The target is L-2-amino-thiazoline-4-carboxylic acid hydrolase from Desulfovibrionaceae. The site is largely helical, with a nonpolar patch of methionine, isoleucine and alanine beside charged side chains from helix, strand and loop.

Target sequence: MDFSDVTREVPLLARRMIEAQMLWQVYETTREADGREKALATVARAVETAAAEAGRAFAAMAPKGPCFEHFKTILAIWKHGGALTIEHVHDTDSVLTFSVTRCLYVEAYRAMGIPPELLPLLSCARDAPFAAAYHPALEFDRPCTIGEGAEACLFRFTWRD

The binder is an antibody Fv, with heavy (HC) and light (LC) variable domains each numbered sequentially along the chain shown.

Starting design: VH: EVQLVQSGAEVKKPGSSVKVSCKASGGIFSNDLFSWVRQAPGQGLEWMGVIVVLFGSQNYAQKFQGRVTITADESTSTAYMELSSLRSEDTAVYYCARLDIENFFLDYWGQGTLVTVSS VL: NFMLTQPHSVSESPGKTVTISCTRSSGNIRYSGVQWYQQRPGSAPTTVIYEDSKRFSGVPDRFSGSIDSSSNSASLTISGLKTEDEADYYCQSSDVNTGEEVFGGGTKLTVL

Predicted complex (target, then binder):
């Protein structure tokens, strides 16, 4: 049996909710044993590691190696997932910017009752490690996030080389 | 198709509690979320809270925090809403509604349960 | 916290088009999906529109939803109005900070 086929049949939003539930339990266990600050750092480290692995995996899919043209295809992938509403795309040879105006992942985590301090870690914290792991020339900046209470996020990717 | 059938009307005294049931059929219960919404006579709809059945976790409206308890029993495919310390202004029709996990909107509604709180 | 404001009532003749507005008091309405529910007298609500403009299964294409960011409002438009469309209509959106679902006050549609 190919286990990847099993996971593909679970709706993506549901898969993210299952992951978030487990990270929430790790947070509570660590907080009880070692305090809130260490618990947040543990979850942040886990998310950072997973995001970096995903960034490297995405880079490995580039037919001619990682480049900005290949990286920009992430936009279509994220739109296809359906959980993000993406608007105001500006695309040049060296810059990609866009706004995320709705995030169903964050809405689902709130419905689960996940503590507010975890929301940025479970939703927003993936993006910088993902970009950094994709290629050293890729820089990412985002001044605010929906997970931290903003109504929209402005994403900016810049390719330096 | 999903159907939601709620328990019958109840008459309660102030200070007591009520527990309304919502039996779901036609879907996979553990995959669903259920919201509870009430409507006082002649008034609009008011959201009370939601349960994520798979995890048994809830988010309650601030107005009802501390008075409302929403639960689910997977063995009977039934969601419950319990409201305590009842007052006359809690007289309302109480609805359950399913939140589809893939699209995250209320898609099917129960028929409603009238709860009358009177002295 | 925000409010969704709807007109108390609207009326229009069979065959005509009616638009029911839903104005959000704070925060940009386009940043949360807007749902519309129909409630006939003595009945439970039923879902008409979700995510601003998507019709729920079985809803006729004469029902449509839209968003106007400049007025911070959503609209439910019913064309080819029929007498069975007479009902109360509620808009709903979410508070992105708390996850609470907020309903408008409702609009009574009368078909004359």
């Amino acid at each position: 049996m190919d286990f990847s086929d099993v996971t593909r049949e679970v709706p993506l939003l549901a898969r993210r909710m299952i992951e978030a539930q487990m990270l929430w339990q790790v947070y509570e266990t660590t907080r009880e044993a070692d305090g809130r600050e260490k618990a947040l750092a543990t979850v942040a480290r886990a998310v950072e590691t997973a995001a970096a692995e995903a960034g490297r995996a995405f880079a490995a899919m580039a037919p001619k190696g990682p480049c900005f043209e290949h990286f920009k295809t992430i936009l279509a992938i994220w739109k296809h997932g359906g959980a993000l509403t993406i608007e105001h795309v500006h695309d040049t040879d060296s810059v990609l910017t866009f706004s995320v105006t709705r995030c169903l992942y964050v809405e689902a985590y709130r419905a689960m009752g996940i503590p507010p301090e975890l929301l940025p870690l479970l939703s927003c914290a993936r993006d910088a490690p993902f970009a950094a792991a994709y290629h050293p020339a890729l820089e990412f900046d985002r001044p605010c996030t929906i997970g931290e209470g903003a109504e929209a996020c402005l994403f900016r990717f810049t390719w330096r080389d | 198709e999903v159907q939601l059938v709620q328990s019958g009307a109840e008459v309660k005294k102030p200070g007591s509690s009520v527990k309304v049931s919502c039996k779901a059929s036609g879907g996979i219960f553990s995959n669903d979320l259920f919201s509870w919404v009430r409507q006082a006579p002649g008034q609009g709809l008011e959201w009370m809270g939601v349960i994520v059945v798979l995890f048994g976790s809830q988010n309650y409206a601030q107005k009802f925090q501390g008075r409302v308890t929403i639960t689910a029993d997977e063995s009977t495919s039934t969601a419950y809403m319990e409201l305590s310390s009842l007052r006359s202004e809690d007289t309302a029709v109480y609805y359950c509604a399913r939140l589809d996990i893939e699209n995250f909107f209320l898609d099917y509604w129960g028929q409603g349960t009238l709860v009358t709180v009177s002295s | 916290n925000f409010m969704l404001t709807q007109p108390h009532s609207v009326s229009e003749s069979p065959g005509k088009t009616v638009t029911i507005s839903c104005t959000r008091s704070s925060g940009n309405i386009r940043y949360s999906g807007v749902q519309w529910y129909q409630q006939r007298p003595g009945s439970a609500p039923t879902t008409v529109i979700y995510e601003d403009s998507k019709r729920f299964s079985g809803v006729p294409d004469r029902f449509s939803g839209s968003i106007d960011s400049s007025s911070n409002s959503a609209s439910l438009t019913i064309s080819g109005l029929k007498t069975e469309d007479e009902a109360d209509y509620y808009c709903q959106s979410s508070d992105v900070n708390t996850g609470e679902e907020v309903f408008g006050g409702g609009t009574k549609l009368t078909v004359l």

Every structure and binding outcome here is computed, and none is measured.

At the start, CDR-H2 covers the nonpolar patch, with HC Val50, Val52 and Phe55 gathered around target Ala111 and Met112. From CDR-H3, HC Ile101 meets target Met17 and HC Phe104 lies against target Glu107 and Ala108. The light chain supplies the salt bridges, LC Arg30 to target Glu87 and LC Glu51 to target Arg102. Each round mutates the best design so far, which I call the reference.

Round 1 tries LC S32E, and predicted binding is much weaker. LC Ser32 only grazes target Arg102. A glutamate might seem a natural partner for that arginine, but the variant has no reliable pose. Perhaps the longer, charged side chain is hard to accommodate where LC Glu51 already pairs with the arginine.

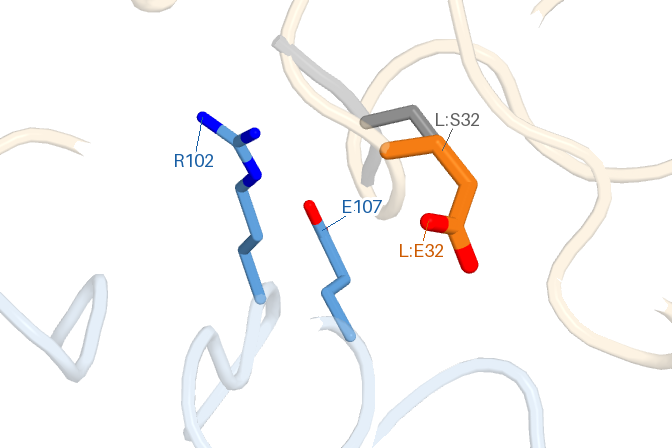
LC S32E near target Arg102 and Glu107, with the old side chain in gray, the new one in orange and target residues in blue. In every panel, a dashed line is a polar contact in that particular model; some don't hold up in repeat predictions, and the text doesn't count them.

Round 2 combines HC N59F/LC S32E, and the variant is predicted to bind far more weakly. HC Asn59 hydrogen-bonds to the backbone of target Arg110 and rests against Arg110 and Ala111. A phenylalanine side chain cannot make that bond. The new contacts are uncertain, however, and since LC S32E is damaging alone, we cannot tell what the phenylalanine costs.

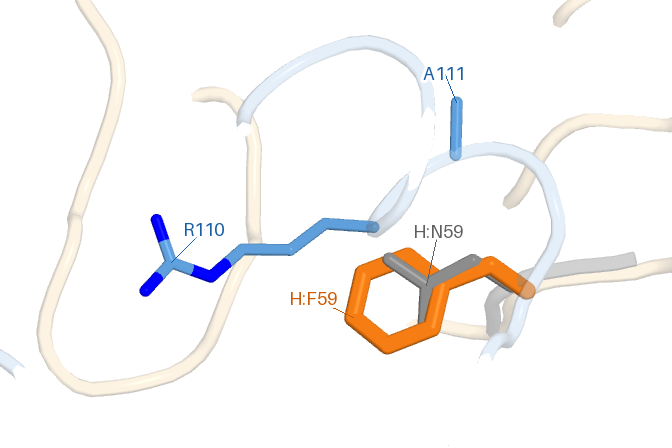
HC N59F, laid onto the earlier design's pose, beside target Arg110 and Ala111.

Round 3, HC F55Y/LC R30L/LC E51K, is expected to give a much weaker binder. Both salt bridges lose their binder partner, and the lysine would put a positive charge near target Arg102. The tyrosine adds a hydroxyl to a ring nestled among target Met17, Ile18, Gln21 and Met112. Any of these could explain why no convincing complex emerges.

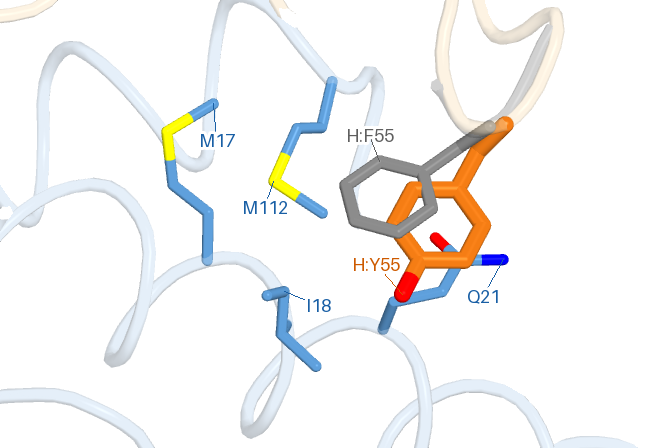
HC F55Y, laid onto the earlier design's pose, with target Met17, Ile18, Gln21 and Met112.

With HC F55N/LC Y31L/LC E51G in round 4, predicted binding is again far weaker. A small polar group replaces the HC Phe55 ring, and glycine cannot keep the salt bridge to target Arg102. LC Tyr31, which lies against target Thr101, Glu151 and Ala152, gives up its flat aromatic face. The variant cannot be placed with confidence, and the three effects cannot be separated.

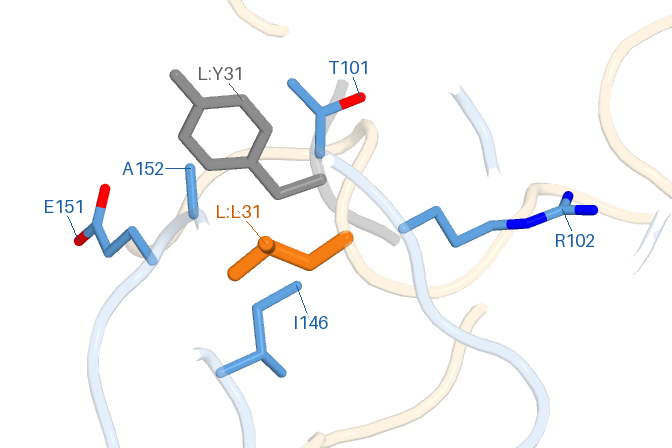
LC Y31L among target Thr101, Arg102, Ile146, Glu151 and Ala152.

Round 5 makes HC F55W alone, which is predicted to bind much worse. Tryptophan remains aromatic, yet the packing against target Met17, Ile18, Gln21 and Met112 gives way to an uncertain pose. I infer that this patch is selective for size and shape, and that an indole is too large.

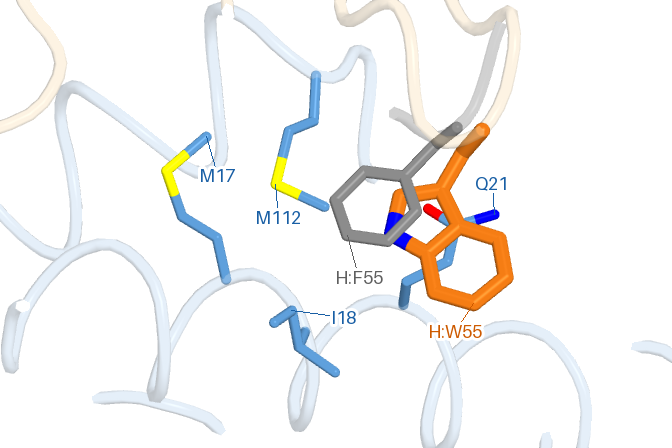
HC F55W with target Met17, Ile18, Gln21 and Met112.

Round 6 pairs HC V50M/LC V96Q, and the result is expected to be a far weaker binder. HC Val50 sits against target Ala111, while LC Val96 hydrogen-bonds through its backbone to target Arg110. Glutamine could in principle keep that bond, so the trouble may lie in replacing compact valines with long, flexible side chains, though there is no dependable pose to check. The starting design is still the reference.

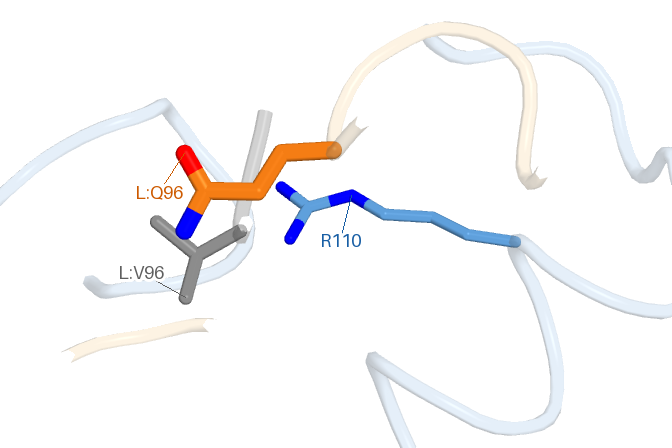
LC V96Q beside target Arg110.

In round 7 the mutation is HC N103A, and predicted binding is stronger. HC Asn103, in CDR-H3, has no consistent contact with the target, and the alanine only brushes target Arg102. These contacts hardly explain the gain, although removing a polar group with no target partner may let the loop settle closer. This variant becomes the reference.

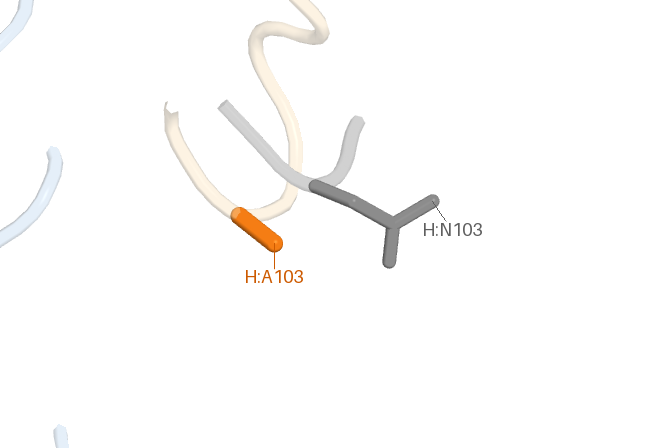
HC N103A, with the old binder laid onto the new pose and no target residue close enough to draw.

Round 8 introduces HC F104Y/LC R30E/LC V96W and is predicted to bind much more weakly. In the reference, LC Arg30 pairs with target Glu87 and also hydrogen-bonds to target His88, so glutamate would set acid against acid. The other mutations add a hydroxyl near target Glu107 and Ala108 and a bulky ring near target Arg110. Repulsion is plausible, but the pose is unresolved and no mutation is isolated.

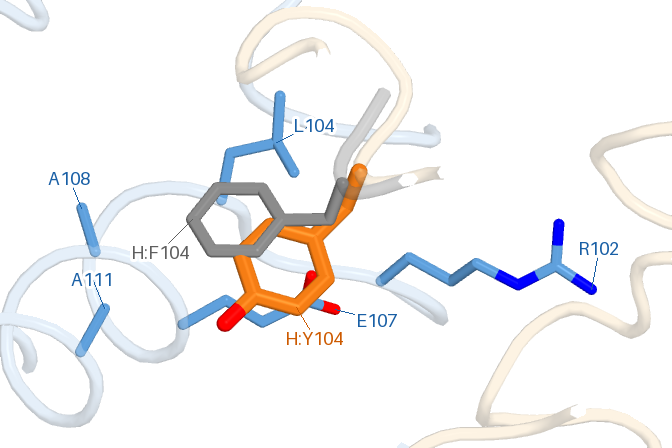
HC F104Y among target Arg102, Leu104, Glu107, Ala108 and Ala111.

Round 9 tests HC V52H, for which predicted binding is far weaker. HC Val52 fits against target Ala111 and Met112, whereas the histidine variant finds no well-defined position. A larger, more polar ring probably suits this close hydrophobic contact poorly.

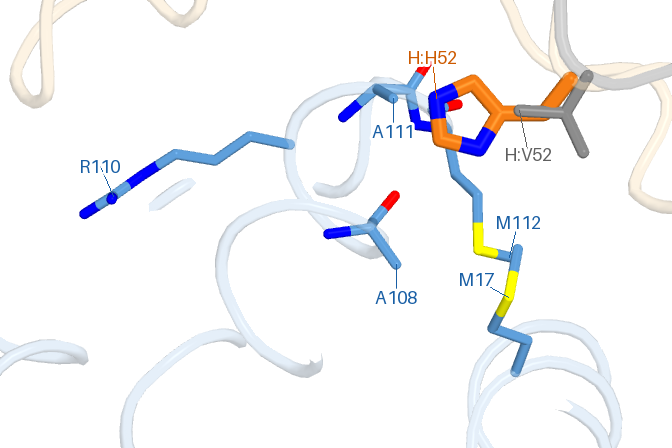
HC V52H, laid onto the earlier design's pose, near target Met17, Ala108, Ala111 and Met112.

Round 10 brings HC S57W/LC V96Y, and the variant is predicted to bind much worse. HC Ser57 touches target Met112 and hydrogen-bonds to its backbone. Tryptophan removes the serine hydroxyl and demands far more room, while tyrosine enlarges LC position 96. Crowding at either place could account for the lack of a credible pose.

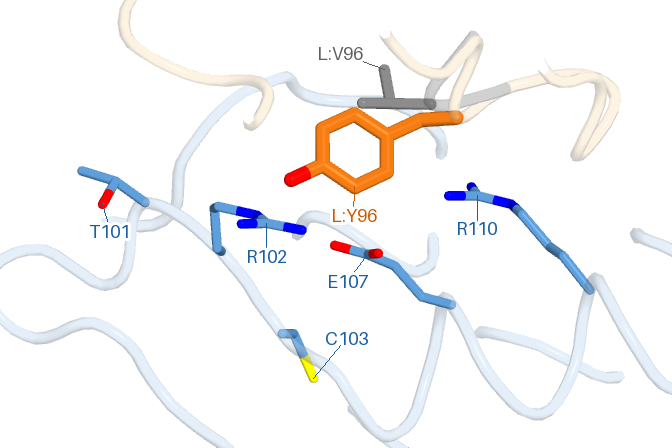
LC V96Y, laid onto the earlier design's pose, near target Thr101, Arg102, Glu107 and Arg110.

In round 11, LC N97R leaves predicted binding about the same. Asparagine and arginine both just skim target Arg110 and Gly149, so this position appears to tolerate a long, charged side chain without gaining from it here. The mutation is not kept.

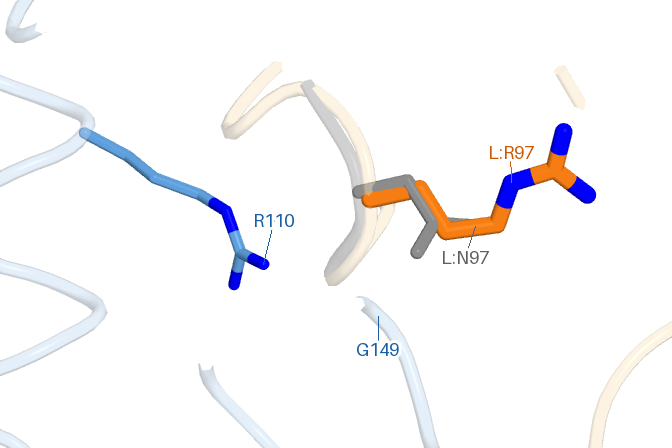
LC N97R beside target Arg110 and Gly149.

Round 12 makes HC L54M/LC G33A, and the design is predicted to bind more tightly. Neither leucine nor methionine at HC position 54 holds a lasting target contact, and LC position 33 is only in glancing contact with target Arg102 before and after. The contacts leave the gain unexplained. Alanine may stiffen CDR-L1, but either mutation could be responsible, and both enter the reference.

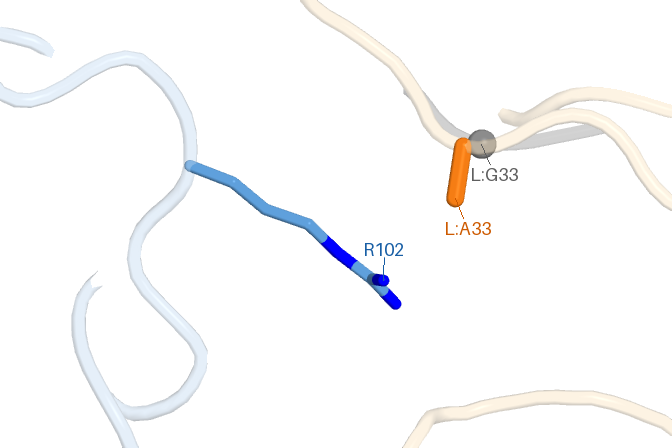
LC G33A beside target Arg102.

Round 13, LC S32G/S94I/N97R, is expected to yield a stronger binder. LC Arg97 now makes a backbone hydrogen bond to target Arg110 and packs against target Gly149, both of which the asparagine only grazed. LC Ile94 just reaches target Glu107, where serine had no regular contact, and LC position 32 makes no steady contact either way. Because LC N97R alone changed little in round 11, its closer fit may depend on the accompanying mutations or those of round 12. All three are carried forward.

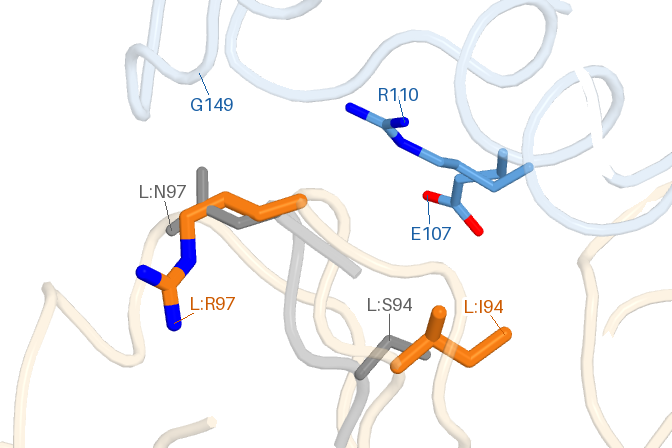
LC N97R and LC S94I with target Glu107, Arg110 and Gly149.

Round 14 tries HC V50F/V52I/Q58I, and predicted binding is much weaker. Both valines press against target Ala111, and HC Gln58 lightly touches target Ala111, Met112 and Gly113. The replacements are all hydrophobic, yet no trustworthy pose results. Extra bulk at the valines may overfill a snug contact, in line with rounds 6 and 9, though losing the glutamine could also matter.

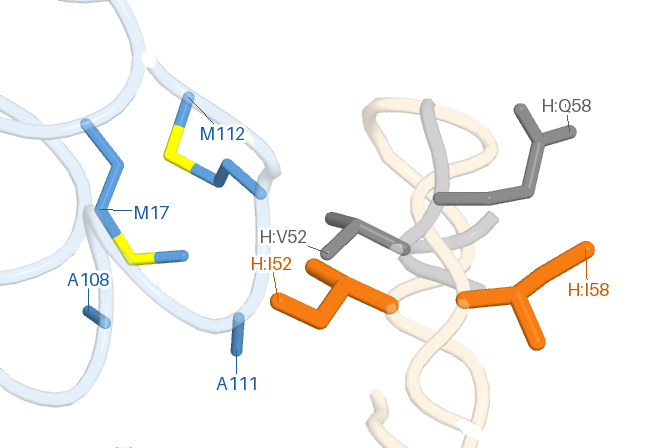
HC V52I and HC Q58I with target Met17, Ala108, Ala111 and Met112.

The best design is therefore the reference from round 13, carrying HC L54M/N103A and LC S32G/G33A/S94I/N97R. It is predicted to bind far better than the start, with moderate confidence in the modelled interface.

Final design: VH: EVQLVQSGAEVKKPGSSVKVSCKASGGIFSNDLFSWVRQAPGQGLEWMGVIVVMFGSQNYAQKFQGRVTITADESTSTAYMELSSLRSEDTAVYYCARLDIEAFFLDYWGQGTLVTVSS VL: NFMLTQPHSVSESPGKTVTISCTRSSGNIRYGAVQWYQQRPGSAPTTVIYEDSKRFSGVPDRFSGSIDSSSNSASLTISGLKTEDEADYYCQSIDVRTGEEVFGGGTKLTVL

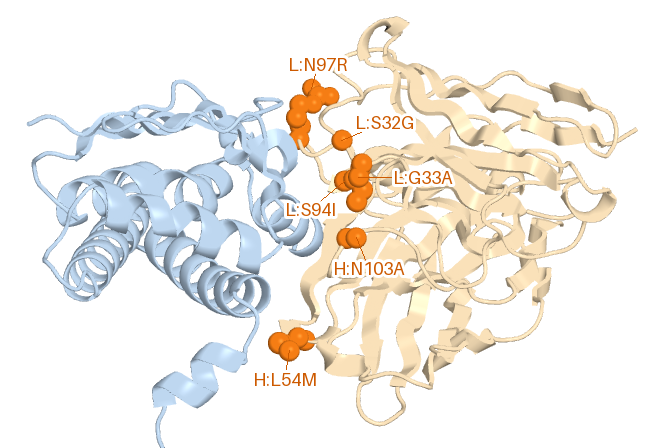
The whole final complex, with the target in pale blue, the binder in pale orange and side chains that differ from the start as orange spheres.

The predictions favor a closely fitted hydrophobic core over target Met17, Ile18, Ala108, Ala111 and Met112. That means compact valines at HC 50 and 52, phenylalanines at HC 55 and 104, and isoleucine at HC 101, with the small polar HC Ser57 and Asn59 bonding to the target backbone. Single mutations support HC Val52 and Phe55 directly, while the rest is inferred from contacts or combined changes. On the light chain, the favored designs keep positive Arg30 opposite target Glu87, negative Glu51 opposite target Arg102, and aromatic Tyr31 against target Thr101, Glu151 and Ala152.

The predicted gains come from positions that initially touch the target lightly or not at all. Small residues appear to suit the surroundings of target Arg102, where in the final model HC Ala103 makes a backbone hydrogen bond and LC Ala33 packs. LC Val96 and Arg97 offer backbone hydrogen bonds to target Arg110, and the valine also rests on target Val106 and Ile146. The changes to avoid, on these predictions, are larger or more polar residues in the core, bulky replacements for LC Val96, glutamate at LC 32, and loss or reversal of the salt-bridge charges.